A tyrosine on a surface loop is the landmark of this site on an actinomycete protein containing a pyridoxamine 5'-phosphate oxidase N-terminal domain. Nonpolar strand residues and several arginines make up much of the surface around it.

Target sequence: MSRHGLDWDDPRLDGFWSQRRYATVTTLRRDGRPHTVPVAPVVDRTGRRVLILAAGSSQKVRNVEAAGGEARVTVCEIDGRHWVTVEGRAHVVRDPAVVADAERRYAERFRQPRVNPERVIVVVDVDRLLGTLGER

Starting minibinder, 69 residues: MTKEELIQEAYELLDELIDLGVASDPGDGDGDSPESVVAMMLIAAPTPASLRAAIAILKEQLAEKRAAQ

That tyrosine, the target's Tyr22, initially lay against the binder's Tyr11 and Leu14 in helix 1, Met40 and Ile43 in helix 2, and Pro26 and Ala44 in loops. The binder's Asp15, Asp19 and Asp28 paired with target arginines. Each step tested one swap on the running best, beginning with this design. All structures and binding changes here were computed from predicted interfaces, and none was measured.

## Step 1: A45D

A45D left predicted binding about the same. In the loop after helix 2, the binder's Ala45 had only grazed the target's Ile78, whereas aspartate rested against the target's Gly80. Helix 2 gained packing on the target's Tyr22 and Pro38 while helix 1 lost some polar contacts, and these shifts may have cancelled out. The swap was not kept.

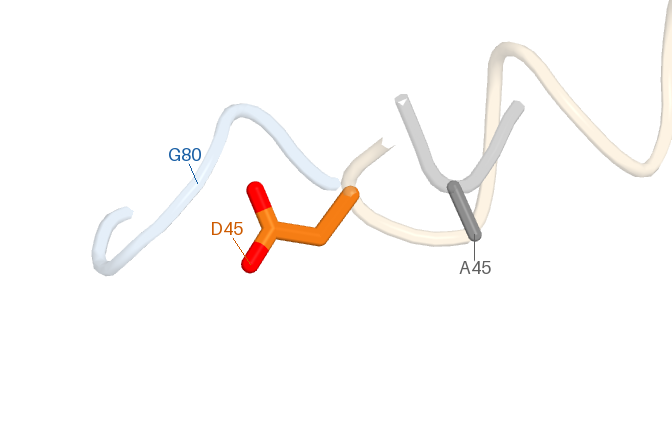
A45D near the target's Gly80, with the old binder laid onto the new pose, the old side chain gray, the new one orange and target residues blue. Throughout, dashed lines are the polar contacts of just the one model drawn; the text follows the consensus of the predictions, so the two can differ.

## Step 2: A45P

With A45P, the modelled interaction got weaker. Alanine had brushed the target's Ile78, but the proline variant could not be placed reliably, so its contacts are unknown. Since aspartate was tolerated here, the trouble may have been proline's ring restricting the loop's backbone. Ala45 stayed.

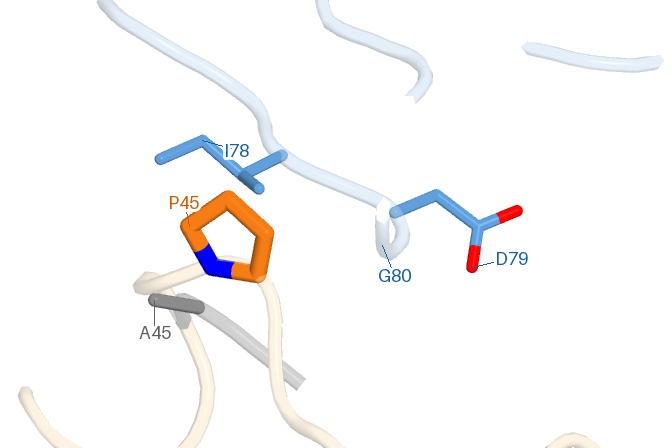
A45P laid onto the earlier design's pose, beside the target's Ile78, Asp79 and Gly80.

## Step 3: D15Q

The predicted effect of D15Q was strongly negative. From helix 1, the binder's Asp15 had formed salt bridges with the target's Arg20 and Arg111. Glutamine can hydrogen-bond but carries no charge, so losing those pairings is a plausible cost, although there was no dependable structure to confirm it. The starting design remained the running best.

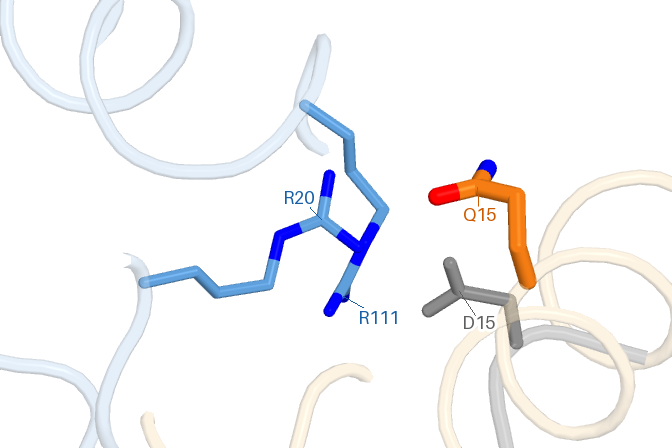
D15Q with the target's Arg20 and Arg111.

## Step 4: D15E

D15E was expected to hurt binding and was set aside. Glutamate keeps the charge that had paired with the target's Arg20 and Arg111, but holds it one carbon farther out. The variant's placement was uncertain. Still, a milder penalty than glutamine's suggests that charge helped and that aspartate's shorter reach mattered too.

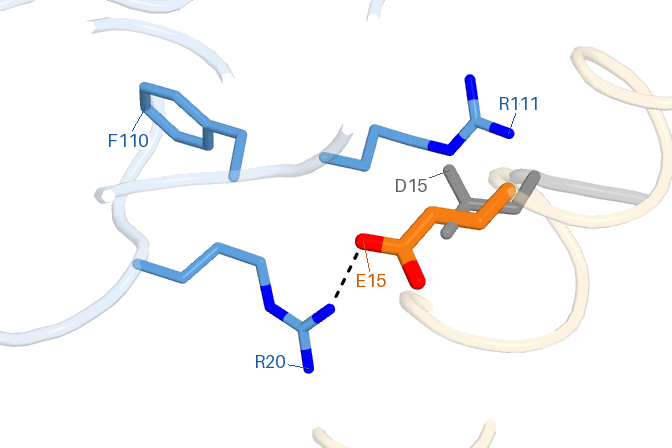
D15E beside the target's Arg20, Phe110 and Arg111.

## Step 5: Y11E

Y11E weakened the modelled interaction. The binder's Tyr11 had leaned on the target's Arg20 and Tyr22 and hydrogen-bonded to the backbone of the latter. No trustworthy arrangement emerged for glutamate. An acid might seem a natural partner for arginine, but it probably could not replace the broad surface of an aromatic ring. Tyr11 was retained.

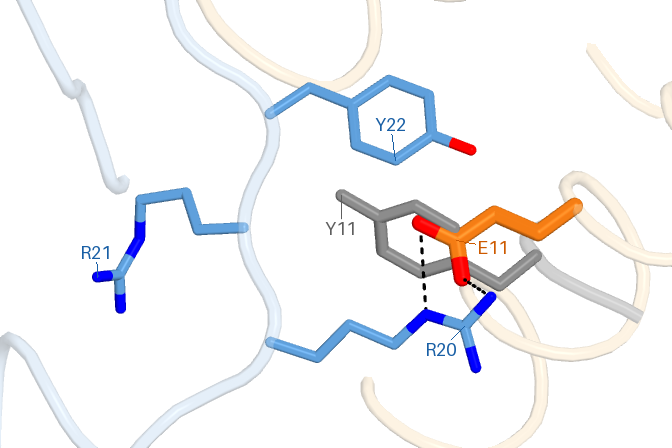
Y11E alongside the target's Arg20, Arg21 and Tyr22.

## Step 6: D15P

For D15P, the predicted effect was negative, and the swap was dropped. Proline removes the charge that faced the target's Arg20 and Arg111, and it tends to disturb helices. With no reliable picture of this complex, it is unclear why it cost less than glutamine.

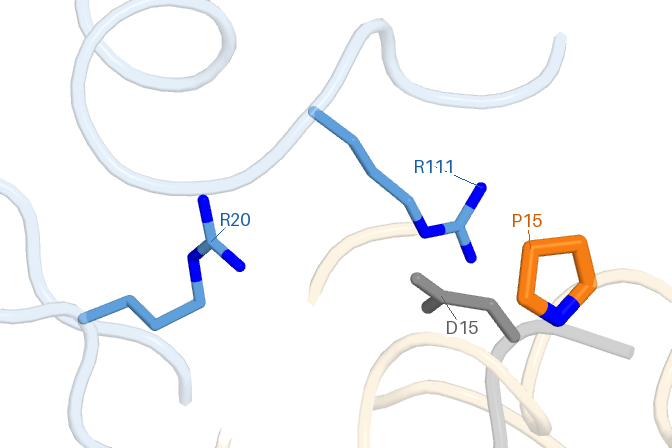
D15P with the target's Arg20 and Arg111.

## Step 7: D25E

The modelled interaction got stronger with D25E. In the loop after helix 1, the binder's Asp25 had only skimmed the target. Glu25 formed a salt bridge with the target's Arg111, hydrogen-bonded to its Tyr106 and the backbone of its Arg114, and settled against Tyr106 and Pro113.

The extra carbon apparently brought the acid within reach of these partners. Contacts also shifted elsewhere, but most of those shifts had appeared in step 1 without benefit, which points to Glu25 itself. The variant became the running best.

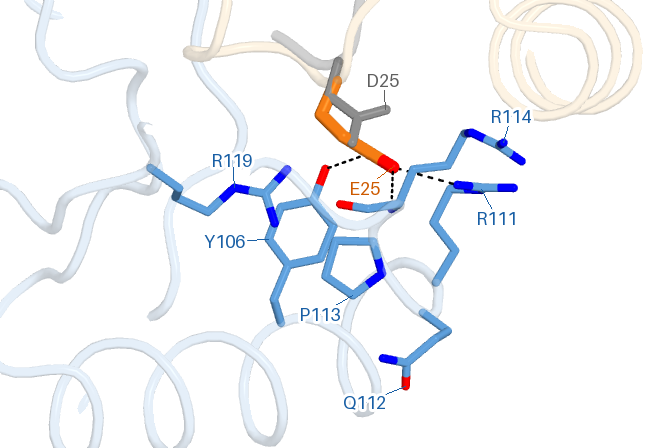
D25E among the target's Tyr106, Arg111, Pro113 and Arg114.

## Step 8: Q61M

Q61M was expected to help binding, and it joined D25E in the running best. Neither glutamine nor methionine at this position in the binder's helix 3 made lasting contact with the target, so the contacts do not explain the gain.

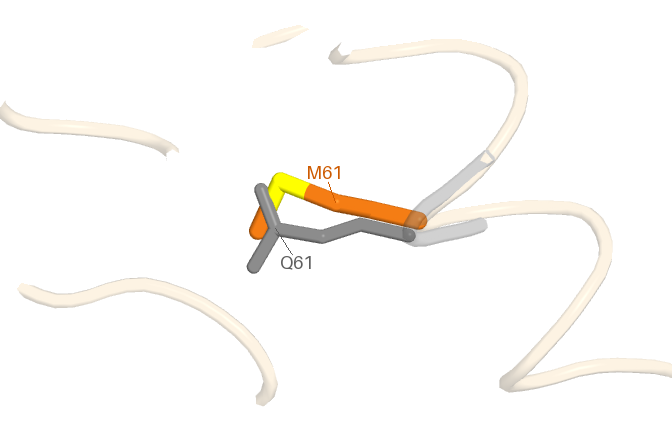
Q61M, with no target residue near enough to be drawn.

## Step 9: L14A

L14A had an essentially neutral predicted effect. Leu14 in helix 1 had rested on the target's Tyr22, which the smaller alanine hardly reached. That packing may have been dispensable, or offset by gains such as a salt bridge from the binder's Lys3 to the target's Asp79. The running best kept leucine.

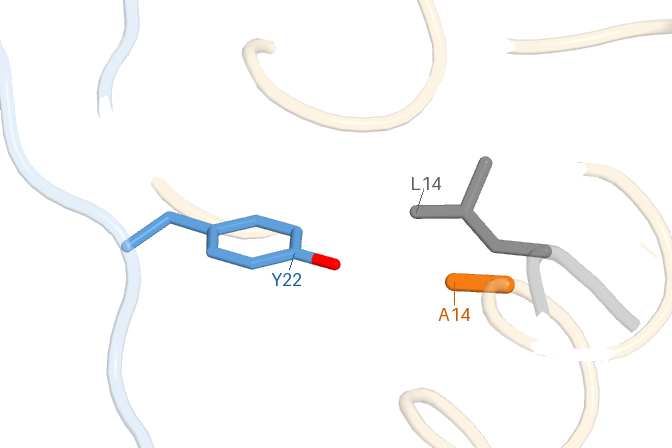
L14A next to the target's Tyr22.

## Step 10: G31R

G31R made the modelled interaction weaker and was discarded. The binder's loop residue Gly31 had lightly touched the target's Val37, while arginine found no stable partner. Nearby, the binder's Gly29 lost its hydrogen bond to the target's Lys60, and Asp30 lost contacts with the target's Ser58 and Gln59. Replacing a flexible glycine with a bulky, positive residue probably reshaped this stretch of loop.

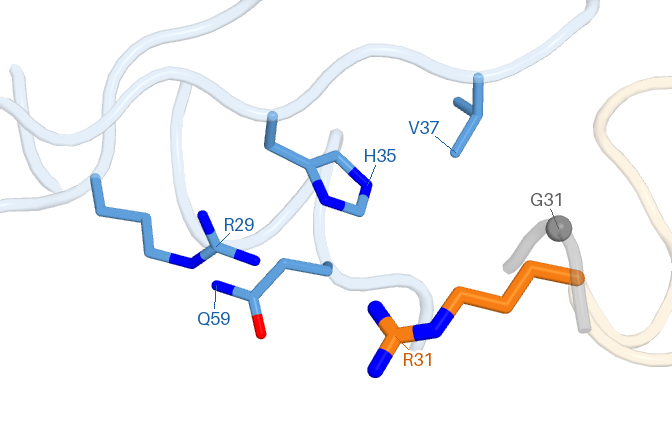
G31R with the target's Arg29, His35, Val37 and Gln59.

## Step 11: D30R

The predicted effect of D30R was negative. The binder's Asp30 had nestled against the target's Ser58 and Gln59, hydrogen-bonding to the Gln59 backbone, but arginine held no steady contact. A short acid likely suits this spot beside the target's Lys60 better than a long, positive side chain. New hydrogen bonds earlier in the loop evidently did not compensate, and Asp30 stayed.

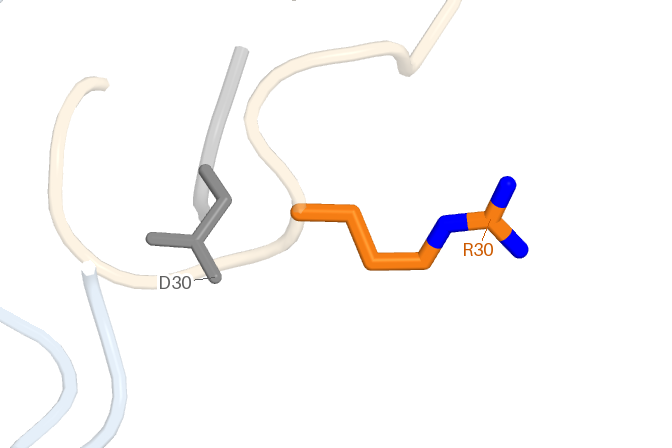
D30R, with the old binder laid onto the new pose and no target residue close enough to be drawn.

## Step 12: M40H

M40H was expected to hurt binding badly. From helix 2, the binder's Met40 had spread across the target's Thr24, Val37 and Pro38, whereas histidine reached only Pro38. A flexible, nonpolar chain presumably follows this largely hydrophobic surface better than a rigid, polar ring. Methionine was retained.

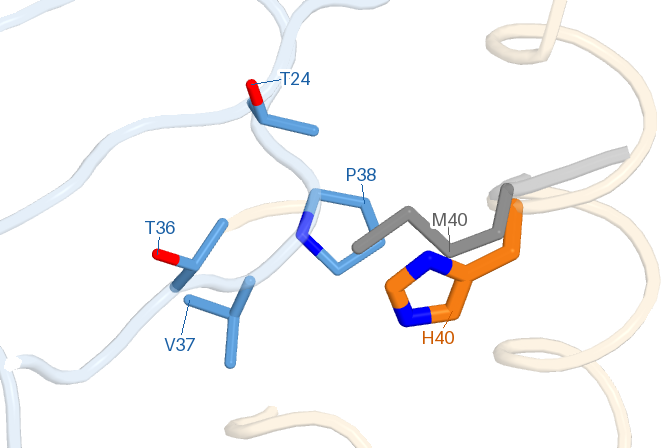
M40H against the target's Thr24, Thr36, Val37 and Pro38.

## Step 13: P26L

With P26L, the modelled interaction got much weaker, so the running best was unchanged. The binder's loop residue Pro26 had sat against the target's Tyr22, Val39 and Ala40. Leucine traded Ala40 for Pro38, while the binder's Ile43 lost its own contact with Pro38. Leucine may have crowded helix 2 or loosened the loop, though the contact changes look modest for so large a penalty.

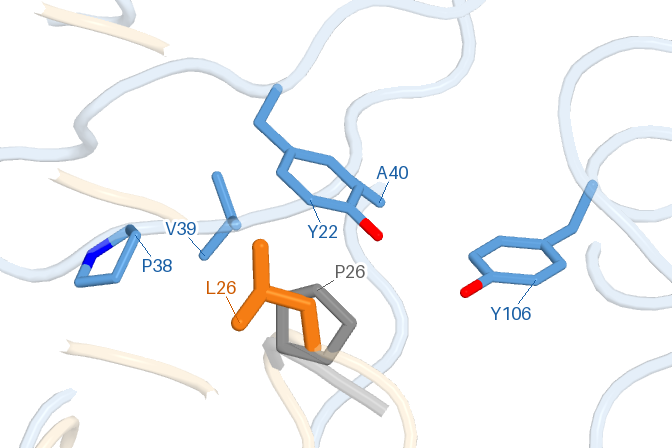
P26L among the target's Tyr22, Pro38, Val39, Ala40 and Tyr106.

## Step 14: D15Q

D15Q, now tested alongside D25E/Q61M, again had a strongly negative predicted effect. Gln15 lay against the target's Arg111, but aspartate's salt bridges to Arg20 and Arg111 were gone. The binder's Glu12 took up those arginines, while its Glu25 lost its bonds to the target's Tyr106 and Arg111. This suggests that Asp15 helped organize a wider polar network, which a neighboring acid could not preserve. The swap was dropped.

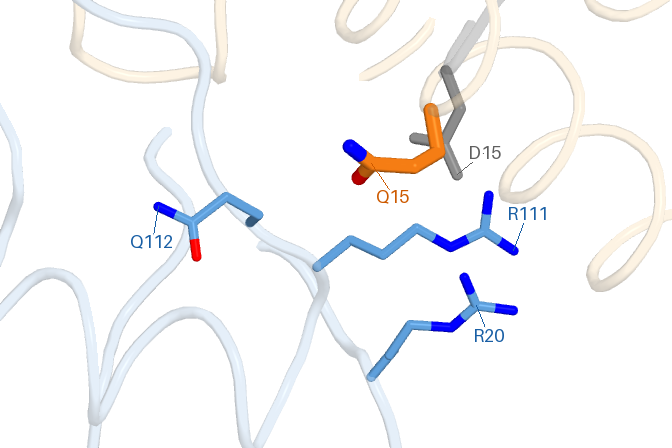
D15Q with the target's Arg20, Arg111 and Gln112.

## Step 15: P26W

P26W was expected to hurt binding severely. Tryptophan touched the target's Tyr22 and Val39, as proline had, and Pro38 in place of Ala40. In helix 2, the binder's Ala39 and Leu42 came away from the target's Tyr22, and Met40 from its Val37. The large ring probably displaced packing that helix 2 had supplied, and the swap was not kept.

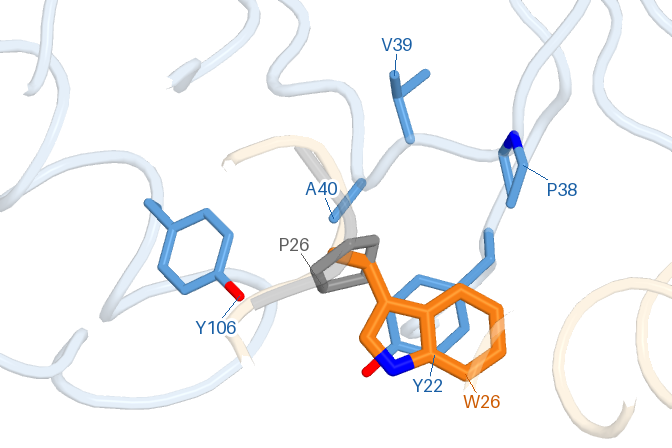
P26W among the target's Tyr22, Pro38, Val39, Ala40 and Tyr106.

## Step 16: P26I

P26I had a positive predicted effect and entered the running best. Isoleucine also traded the target's Ala40 for Pro38 while keeping Tyr22 and Val39, but helix 2 gave up no contacts. The binder's Tyr11 gained a hydrogen bond to the backbone of the target's Arg20. A backbone hydrogen bond also joined the binder's Asp28 to the target's Ala55, though tryptophan had produced that too.

Leucine, tryptophan and isoleucine all met the same target residues, so hydrophobicity alone cannot explain the difference. Isoleucine branches right next to the backbone, which may let it fill this space without pushing its neighbors aside.

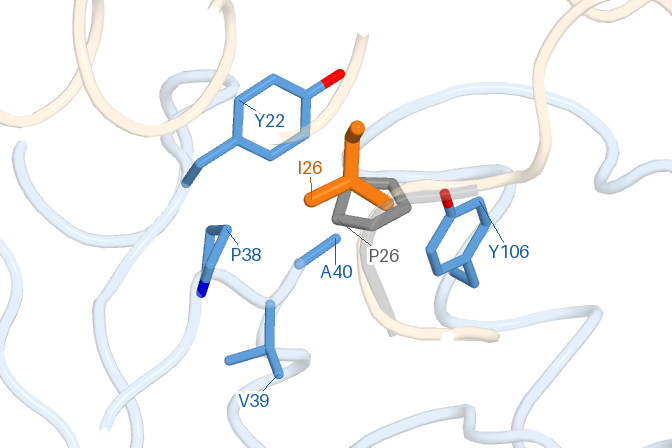
P26I among the target's Tyr22, Pro38, Val39, Ala40 and Tyr106.

## Step 17: G29D

G29D weakened the modelled interaction. Aspartate preserved this loop position's backbone hydrogen bond to the target's Lys60 but formed no salt bridge with it. Despite some gains elsewhere, the binder's Ala39 lost the target's Pro38, and Leu42 lost Tyr22. The loop may depend on a bend that glycine adopts more easily, though the contacts do not settle this. Gly29 stayed.

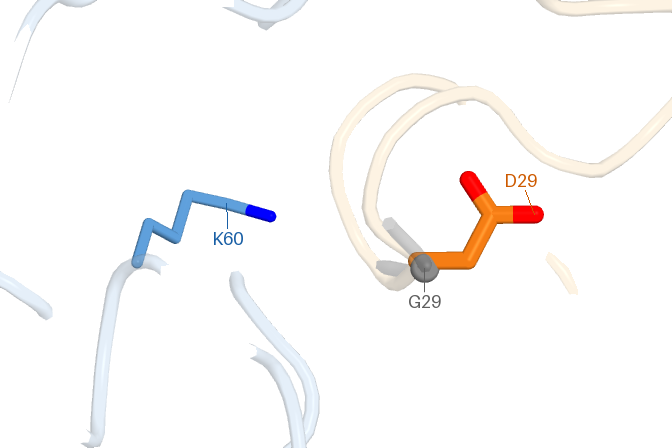
G29D beside the target's Lys60.

## Step 18: A39I

A39I was expected to hurt binding and was left out. Isoleucine at this helix 2 position met the target's Tyr22 and Pro38, just as alanine had. Meanwhile, the binder's Ile26 lost contact with Pro38, and its Met40 with the target's Thr24. The added bulk seems to have competed for a surface that was already covered.

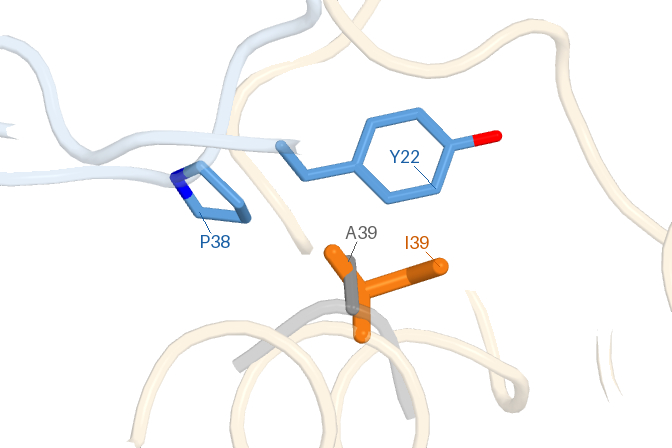
A39I against the target's Tyr22 and Pro38.

## Step 19: Q8A

Q8A made no appreciable difference to predicted binding. Neither glutamine nor alanine at this helix 1 position engaged the target steadily, which fits that result. The running best kept Gln8.

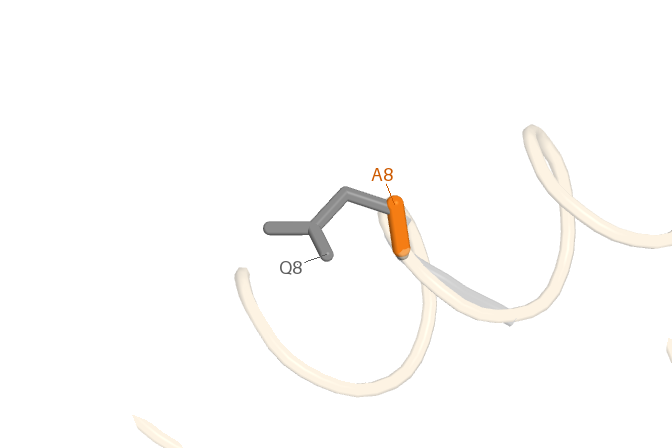
Q8A, with no target residue near enough to be drawn.

## What the predictions favor

The best design overall carried D25E/P26I/Q61M. Its modelled interaction was much stronger than that of the starting design, and its interface was predicted with confidence.

Final sequence: MTKEELIQEAYELLDELIDLGVASEIGDGDGDSPESVVAMMLIAAPTPASLRAAIAILKEMLAEKRAAQ

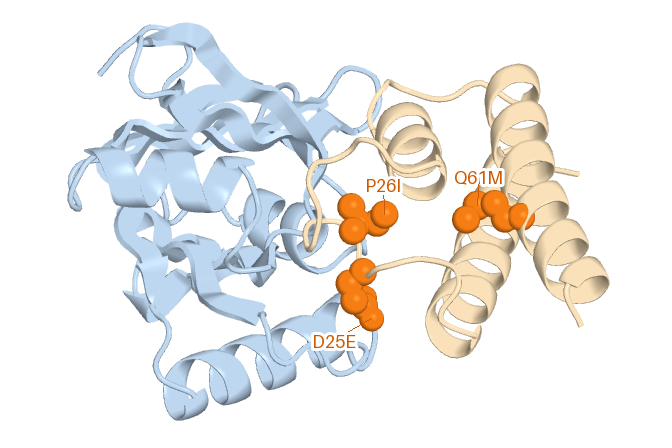
The whole final complex, with the target pale blue, the binder pale orange and the side chains changed by D25E/P26I/Q61M as orange spheres.

The predictions favor a closely fitted nonpolar cover over the target's Tyr22 and the neighboring strand surface around Pro38. On the binder, that meant isoleucine at 26, flexible methionine at 40 and small alanine at 39, with Leu42, Ile43 and the aromatic Tyr11 alongside. Leucine or tryptophan at 26, histidine at 40, isoleucine at 39 and glutamate at 11 were all disfavored.

Around that patch, the predictions favor acids of the right length: aspartate at 15 for the target's Arg20 and Arg111, and glutamate at 25 for its Tyr106 and Arg111. The binder's Asp19 and Asp28 also paired with arginines, though neither was varied. Positions 8, 14 and 45 each tolerated a swap, and methionine at 61 was preferred for no visible reason.

Near the target's Ser58, Gln59 and Lys60, the predictions favor a binder loop that keeps Gly29, Asp30 and Gly31. They argue against arginine at 30 or 31, aspartate at 29 and proline at 15 or 45, and against added bulk that gains a contact by displacing a neighbor's.